Fitting a nanobody to a mixed surface on a DUF4442 protein

A surface that mixes oily side chains with amides and charges poses an awkward chemical problem. A binder has to cover the nonpolar patches while giving any polar group it buries a replacement for the water it loses. This site, on a DUF4442 domain-containing protein from Myxococcota, presents just such a mixture: leucines and glutamines share a helical stretch, beside strands and loops carrying glycines and charged residues.

Target sequence: MSVPVAQLVASLPFNQRIGLGVDEEGRVLLEDDATLHNHVGTVHAGALFTLGEAASGVAIGPIVEALGAVPIAKKASIDYLRKARGRVRAEGRVAEAVDAIRARLVAEGRTTFDVDVELRDDAGVEVAHVVVTWHIRAA

Starting nanobody (VHH): QVQLQESGGGLVQAGGSLRLSCAASGSIDSNYTFGWYRQAPGKQRELVAVITRKFATYADSVKGRFTISRDNAKNTVYLQMDSLRPEDTAVYYCNALRALDGIRAYWGQGTQVTVSS

Co-folded model of the target and the binder:
């Protein structure tokens, strides 16, 4: 049930300071909030990164629970693509099959994998793309 | 340990209103966030509303009709449901989450809401 994971992520103190929300599909989002804008009136790059990183955490929740693994973010990158209009929603997708991740975890006790996160505004336009590399180890 | 008890469900005509309550007891502090979820027969449990220390967020299907609120002195969360529709019929569950407790969520037993046409 991915929605409780999104609520957990949104409940982190830093994410509450940014004002991250959750929609009914379990995606994390930023409301259209002028206090999150930069000096030229667009959503601050840091707010977009925080949203993308949070959505990556949501995406891995079921996987790390199923595998009994302890996750740490190893690396992240963000591409800023378009000016955002309105709310920005984020959805993460694990870039490879869970069975492949499991096999490496079983064989080596640890592994890494990427999560791709699309950030889209209310018009459906992808405004940024985040990739987070997660490191997991057997608990 | 956190315990949650929902109340306020029942049968109501379309267009009517109900107020759900979720009383929390046990080791509760201000860092808990609370959510209301609902599950109709044969469907997955879906988010209705979340309230954090600073903000409330709503599912698009209930925005403008439902209001989540929180009384920290009473450790109680409310869901005011106005302009009810038959599609709002479901069992409503509250939950409580705190990030520092990991991924553990506490859930109530649920309260039935039935909206008749």
């Amino acid at each position: 049930m991915s929605v409780p994971v999104a609520q957990l992520v949104a409940s982190l103190p830093f994410n509450q300071r940014i004002g991250l929300g959750v929609d009914e599909e379990g995606r994390v989002l930023l409301e259209d909030d002028a206090t999150l804008h930069n000096h030229v009136g667009t959503v601050h790059a840091g707010a977009l990164f925080t949203l993308g990183e949070a959505a990556s955490g949501v995406a891995i929740g079921p996987i790390v629970e199923a595998l009994g693994a302890v996750p740490i973010a190893k690396k992240a990158s963000i591409d800023y693509l378009r000016k955002a209009r309105g709310r920005v929603r984020a959805e993460g997708r694990v870039a490879e099959a869970v069975d492949a991740i499991r096999a490496r975890l079983v064989a080596e006790g640890r592994t890494t994998f990427d999560v791709d996160v699309e950030l889209r505004d209310d018009a459906g336009v992808e405004v940024a793309h985040v990739v987070v590399t997660w490191h997991i180890r057997a608990a | 340990q956190v315990q949650l008890q929902e109340s306020g469900g029942g049968l109501v005509q379309a267009g009517g209103s109900l107020r759900l309550s979720c009383a929390a007891s046990g080791s509760i502090d201000s860092n808990y966030t609370f959510g209301w979820y609902r599950q109709a027969p044969g469907k997955q449990r879906e988010l209705v509303a979340v309230i954090t220390r600073k903000f409330a967020t709503y599912a698009d299907s209930v925005k403008g009709r439902f209001t989540i609120s929180r009384d920290n002195a009473k450790n109680t969360v409310y869901l005011q449901m106005d302009s009810l529709r038959p599609e709002d019929t479901a069992v409503y569950y509250c939950n409580a989450l705190r990030a520092l407790d990991g991924i553990r969520a506490y859930w109530g037993q649920g309260t039935q809401v039935t909206v008749s046409s």

All structures and effects on binding here were computed from predictions of the interface, not measured. Residues are numbered sequentially along each chain, not by an antibody scheme.

In the starting model, the binder's T33, Y37 and N95 hydrogen bonded to target Q7. Its third binding loop, CDR3, laid L97, A99 and I103 along the patch around target L8 and L12, while CDR2 covered target Q16, G19 and G21. The framework also took part, with binder L47 on target V22 and W107 on target M1 and P4. A script chose the changes and applied each set to the current lead, the best design up to that point.

Trial 1 made G35P+A59S+L97D+I103L, and predicted affinity fell. Binder L97 had rested against target P4, Q7 and L8, with I103 also on L8 and A59 on target E24. Aspartate would put a charge into a largely oily pocket, and proline could distort the binder's backbone near target Q7. The variant could not be placed reliably, however, and no single change can be blamed.

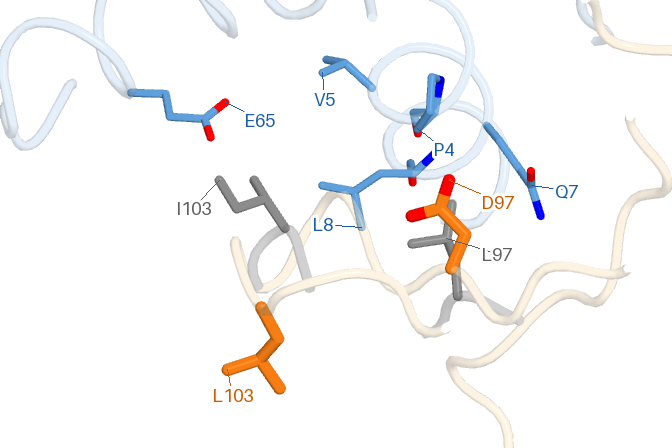
L97D and I103L overlaid on the earlier pose near target P4, V5, Q7, L8 and E65, with old side chains gray, new ones orange and target residues blue. Throughout, dashed lines are the polar contacts of just the one model drawn; the text counts only contacts that most of the models share.

Trial 2, F55R in CDR2, was computed to be unfavorable. The phenylalanine had lain against target Q16 and G19. Glycine leaves its backbone exposed for a flat ring to cover, and a flexible, charged arginine may have been a poor substitute in this setting. No dependable new contacts emerged, and the starting design stayed.

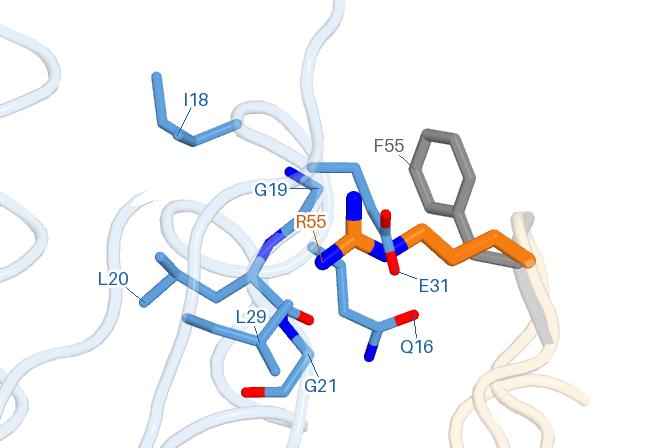
F55R on the earlier pose, beside target Q16, G19, G21 and E31.

In trial 3, A99V raised predicted affinity. The CDR3 alanine had touched only target L12, whereas valine reached S11 too, suggesting that its extra methyl groups filled spare room beside the helix. Elsewhere, binder N31 gained a backbone hydrogen bond to target Q16, and binder T33 bonded to S11 and leaned on Q16. The salt bridge from binder D60 to target R87 disappeared. This variant became the current lead.

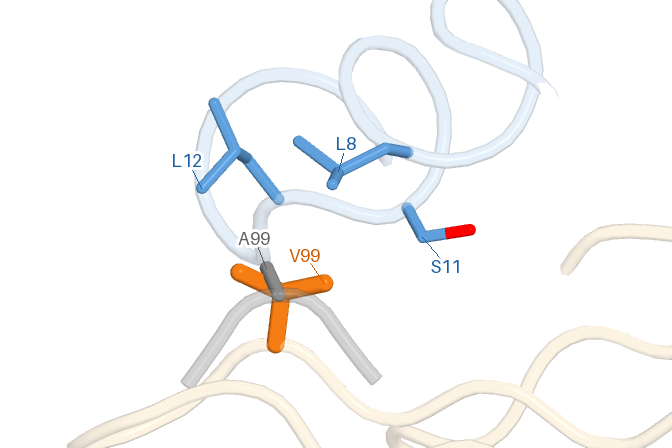
A99V with target L8, S11 and L12.

Trial 4 introduced Y32D, and the modelled interaction got much weaker. This CDR1 tyrosine had no consistent partner on the target, and the variant had no trustworthy placement, so contacts do not explain the loss. An effect on loop shape is one possibility.

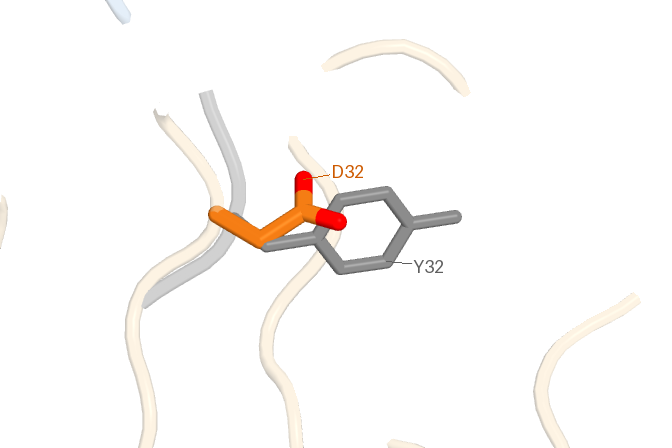
Y32D on the earlier pose, with no target residue near enough to draw.

With G35S+F55M+I103N+A105I in trial 5, predicted affinity was far lower. Binder F55 had covered target G19, and I103 had met target L8, a leucine that polar asparagine would probably suit less well. Binder G35 and A105 had only grazed target Q7 and V3, respectively. The prediction settled on no clear arrangement, leaving the cause open.

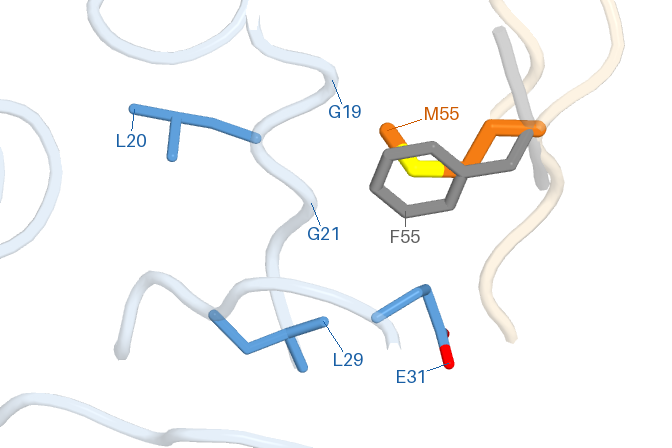
F55M on the earlier pose, near target G19, G21, L29 and E31.

Trial 6 applied F55R to the lead carrying V99, where it was expected to hurt badly. The change removed the ring from target G19, and no convincing complex showed what arginine did instead. As a lone substitution, it had now lost in both backgrounds.

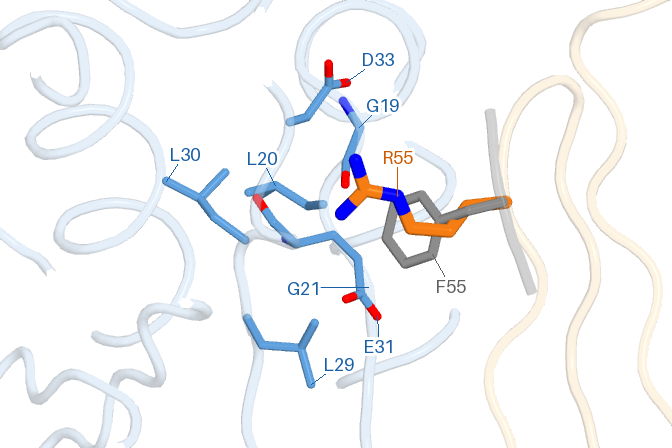
F55R on the earlier pose, among target G19, L29, E31 and D33.

Trial 7 combined N31I+V50L+L97T+A105Y, and predicted affinity fell sharply. Binder V50 had sat against target Q7 and V22, and L97 against target V3, Q7, L8 and S11. Threonine might underfill that pocket while the larger residues at 50 and 105 crowd it. Binder N31 had supplied a backbone hydrogen bond to target Q16, whose fate is unknown because the variant's position was uncertain.

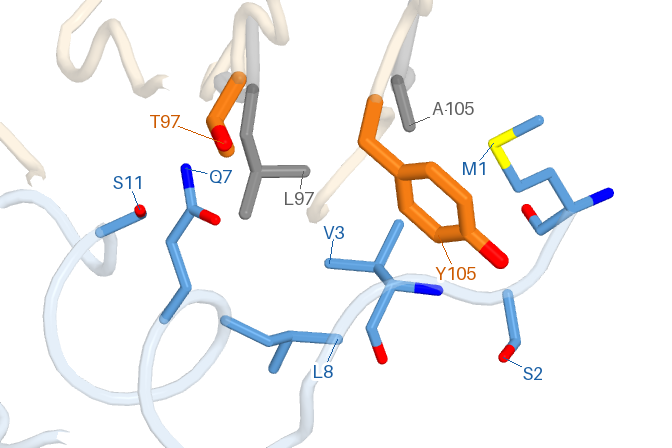
L97T and A105Y on the earlier pose, with target M1, V3, Q7, L8 and S11.

Trial 8 made L97F alone, which was computed to be strongly unfavorable. Phenylalanine kept this CDR3 position hydrophobic, yet no reliable complex resulted. The likely inference is that shape matters here: the space among target V3, Q7, L8 and S11 accommodated a branched leucine better than a broad, rigid ring.

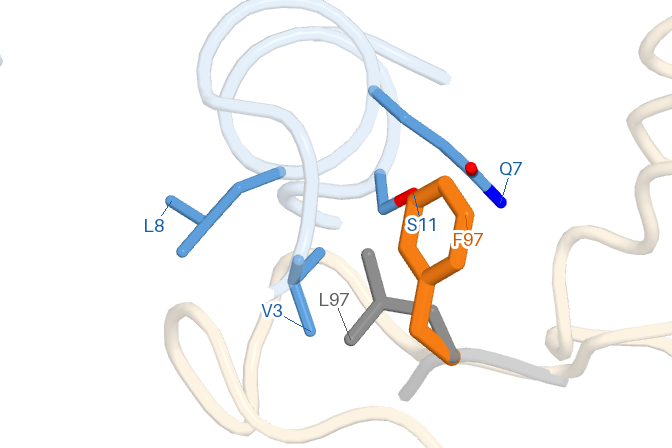
L97F on the earlier pose, amid target V3, Q7, L8 and S11.

F55Y, in trial 9, made the modelled interaction far weaker. It added only a hydroxyl to the binder ring lying on target G19. That group may have lacked room or a partner, but without a credible structure the size of the loss is unexplained.

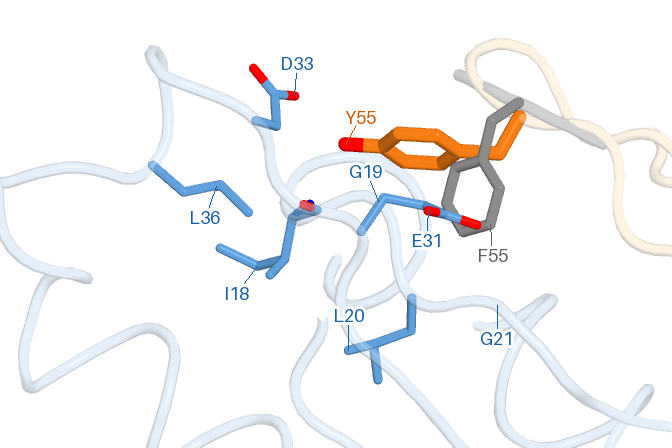
F55Y on the earlier pose, next to target G19, E31, D33 and L36.

Trial 10 paired N31F+F34Y in CDR1, and predicted affinity rose. Binder F31 kept the backbone hydrogen bond to target Q16 and added contact with target P13, while residue 34 merely brushed target Q7 before and after. Aromatic rings often stack well on proline, which offers a plausible explanation, although neither change was tested alone. Both joined V99 in the current lead.

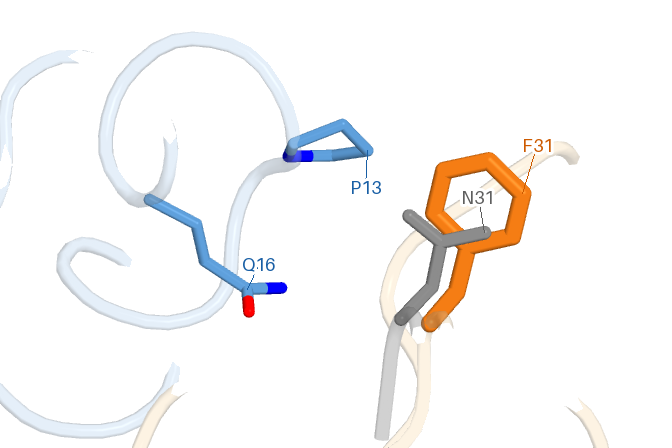
N31F with target P13 and Q16.

Trial 11 brought Y32D+T33S+F55R+A105V, and the modelled interaction got stronger. In the preceding lead, binder F55 had lain against target G19, E31 and D33, placing an uncharged ring beside acidic groups. Arginine kept the G19 contact, hydrogen bonded to that glycine's backbone and formed a salt bridge with target D33. Binder S33 bonded to both target Q7 and S11, where threonine had bonded only to S11. Binder D32 lightly touched target S11 and Q16, and V105 skimmed target P4.

The surroundings shifted too. Binder R53 settled against target Q16, Y93 against target M1 and W107 against target P4, while binder F31 lost its P13 and Q16 contacts and Y37 left P4. Y32D and F55R had each been unfavorable alone in earlier leads, so their effects appear to depend on the surrounding sequence, though the enabling change was not isolated. All four changes were carried forward.

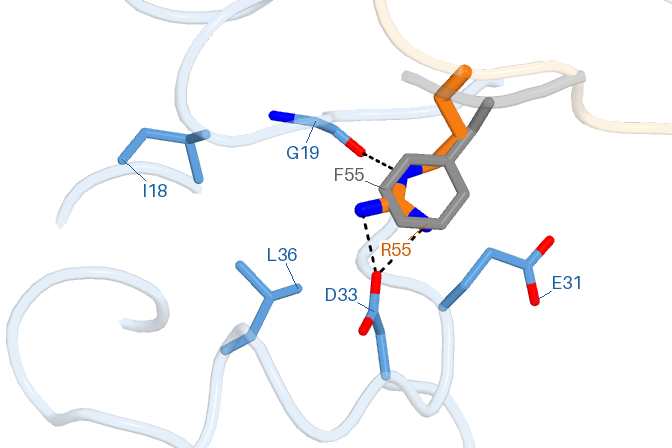
F55R with target I18, G19, E31, D33 and L36.

Trial 12 tested S33I, and predicted affinity dropped steeply. The binder's serine had hydrogen bonded to target Q7 and S11. Isoleucine has no hydroxyl and is bulkier than either serine or threonine, so it probably both crowded this polar spot and left it unsatisfied. The variant found no well-defined position on the target.

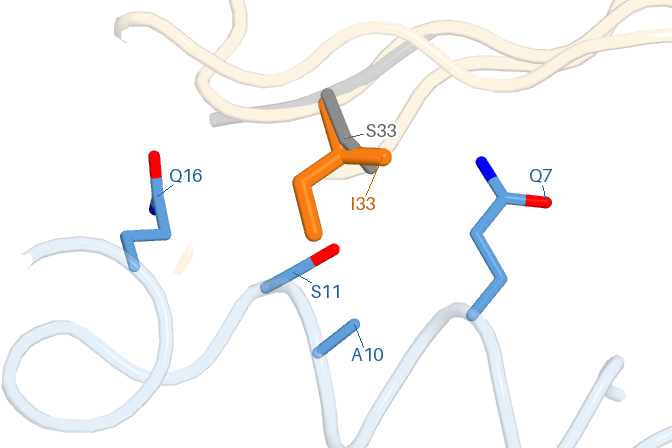
S33I on the earlier pose, facing target Q7, A10, S11 and Q16.

In trial 13, R53K+T57A+N95D+I103T was expected to hurt greatly. Each replaced residue had a target partner: R53 held Q16, T57 bonded to the backbone of V22, N95 bonded to Q7, and I103 touched L8. Alanine cannot reproduce threonine's side-chain hydrogen bond, and aspartate trades asparagine's donor group for a charge. Any of these losses could have mattered, and the new contacts could not be resolved.

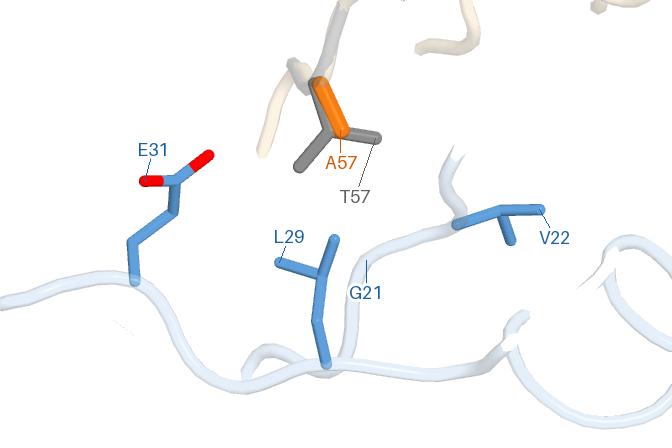
T57A on the earlier pose, alongside target G21, V22, L29 and E31.

Trial 14, Y34F+R55G, left predicted affinity much lower. Binder Y34 had hardly reached target Q7, whereas R55 had engaged both G19 and D33 on the target. Removing the arginine side chain, and perhaps loosening CDR2, seems the likelier cause, but the changes came together and yielded no dependable structure.

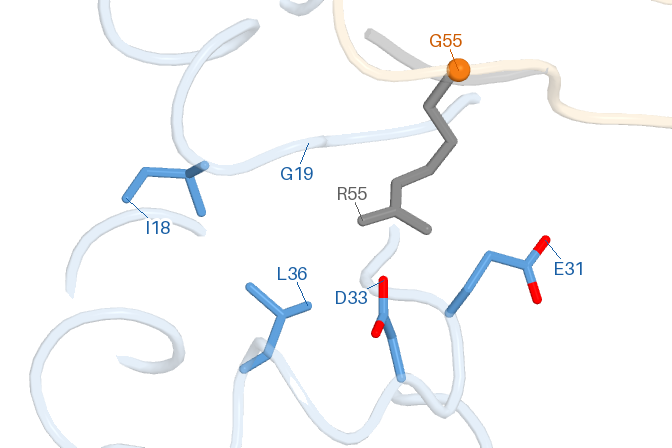
R55G on the earlier pose, near target I18, G19, E31 and D33.

For trial 15, D32Y+R55K+N95D+L97K was computed to be highly unfavorable. Lysine at binder position 55 preserved the positive charge but lacked arginine's flat array of hydrogen bond donors. The changes at 95 and 97 would bring charges to where neutral side chains had met target Q7 and L8. Burying them could be costly, though the model gave no firm placement to confirm it.

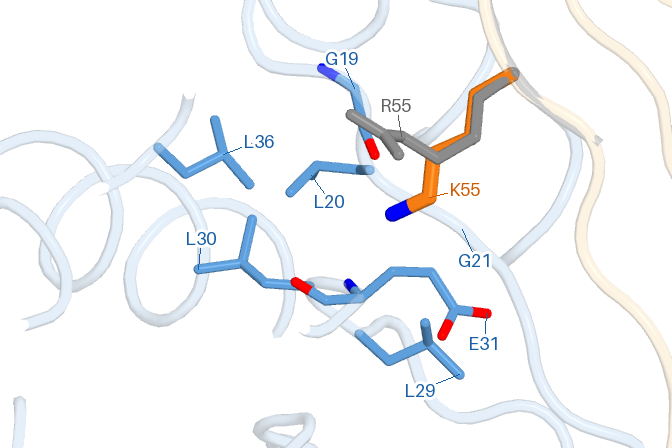
R55K on the earlier pose, with target G19, G21, L29 and E31.

Trial 16 made Y34H+T52P+A59L+N95F, and the modelled interaction weakened greatly. Binder T52 had rested on target Q16 and A59 on target E24, while N95 had bonded to target Q7 and Y34 had grazed it. Phenylalanine would forfeit that bond, and proline might reshape CDR2. With the complex so uncertain, both ideas remain conjecture.

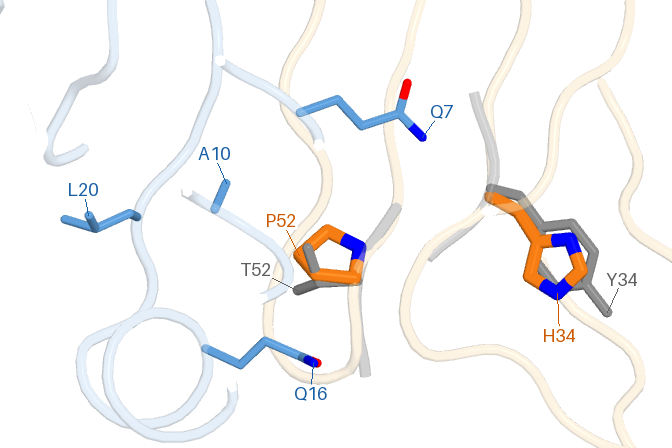
T52P and Y34H on the earlier pose, beside target Q7, A10, Q16 and L20.

With D32Y+Y34F+R55F+Y58E in trial 17, predicted affinity fell a long way. Binder F55 lay on target G21, L29 and E31, without arginine's bonds to target G19 and D33. Binder R53 also lost its hold on target Q16, and L47 left target E24. The other changed residues made little or no contact. Binder F31 regained target P13 and Q16, and Y37 returned to target P4, but this apparently did not compensate. The current lead stood.

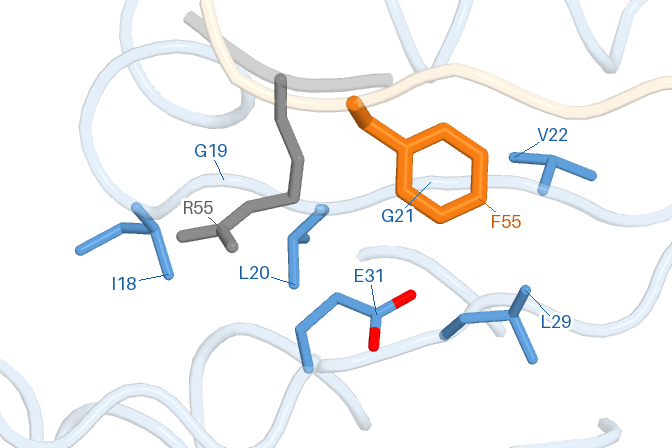
R55F with target G19, G21, L29 and E31.

The best design overall came from trial 11 and carried N31F+Y32D+T33S+F34Y+F55R+A99V+A105V. Its predicted affinity was far higher than that of the starting nanobody, although confidence in its modelled interface was only moderate.

Final sequence: QVQLQESGGGLVQAGGSLRLSCAASGSIDSFDSYGWYRQAPGKQRELVAVITRKRATYADSVKGRFTISRDNAKNTVYLQMDSLRPEDTAVYYCNALRVLDGIRVYWGQGTQVTVSS

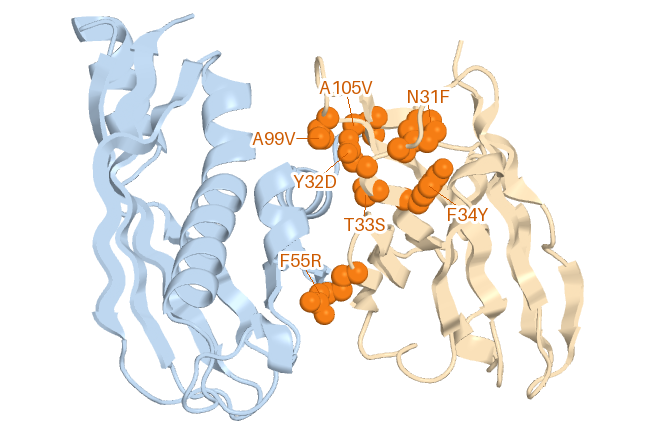
The whole final complex, with the target pale blue, the binder pale orange and side chains that differ from the start as orange spheres.

Against this target, the predictions favor neutral hydrogen bonding partners around target Q7: binder Y37, N95 and a small hydroxyl-bearing residue at 33 that also reaches target S11. Beside them, they favor moderately sized aliphatic side chains over target L8 and L12, supplied by binder L97, V99 and I103. Valine at 99 was the only gain traced to a single change. Framework L47 and W107, never varied, covered target V22 and the target's N-terminus.

In CDR2, the favored arrangement has binder R53 on target Q16, T57 bonded to the backbone of target V22, and R55 linking target G19 and D33. That arginine was favored only in company with other changes, so it should not be transplanted alone. The predictions argue against an aromatic ring at binder position 97 or a bulky hydrophobe at 33. Less directly, since the evidence comes from combined changes, they also discourage charges at 95 and 97 and polar replacements at 103.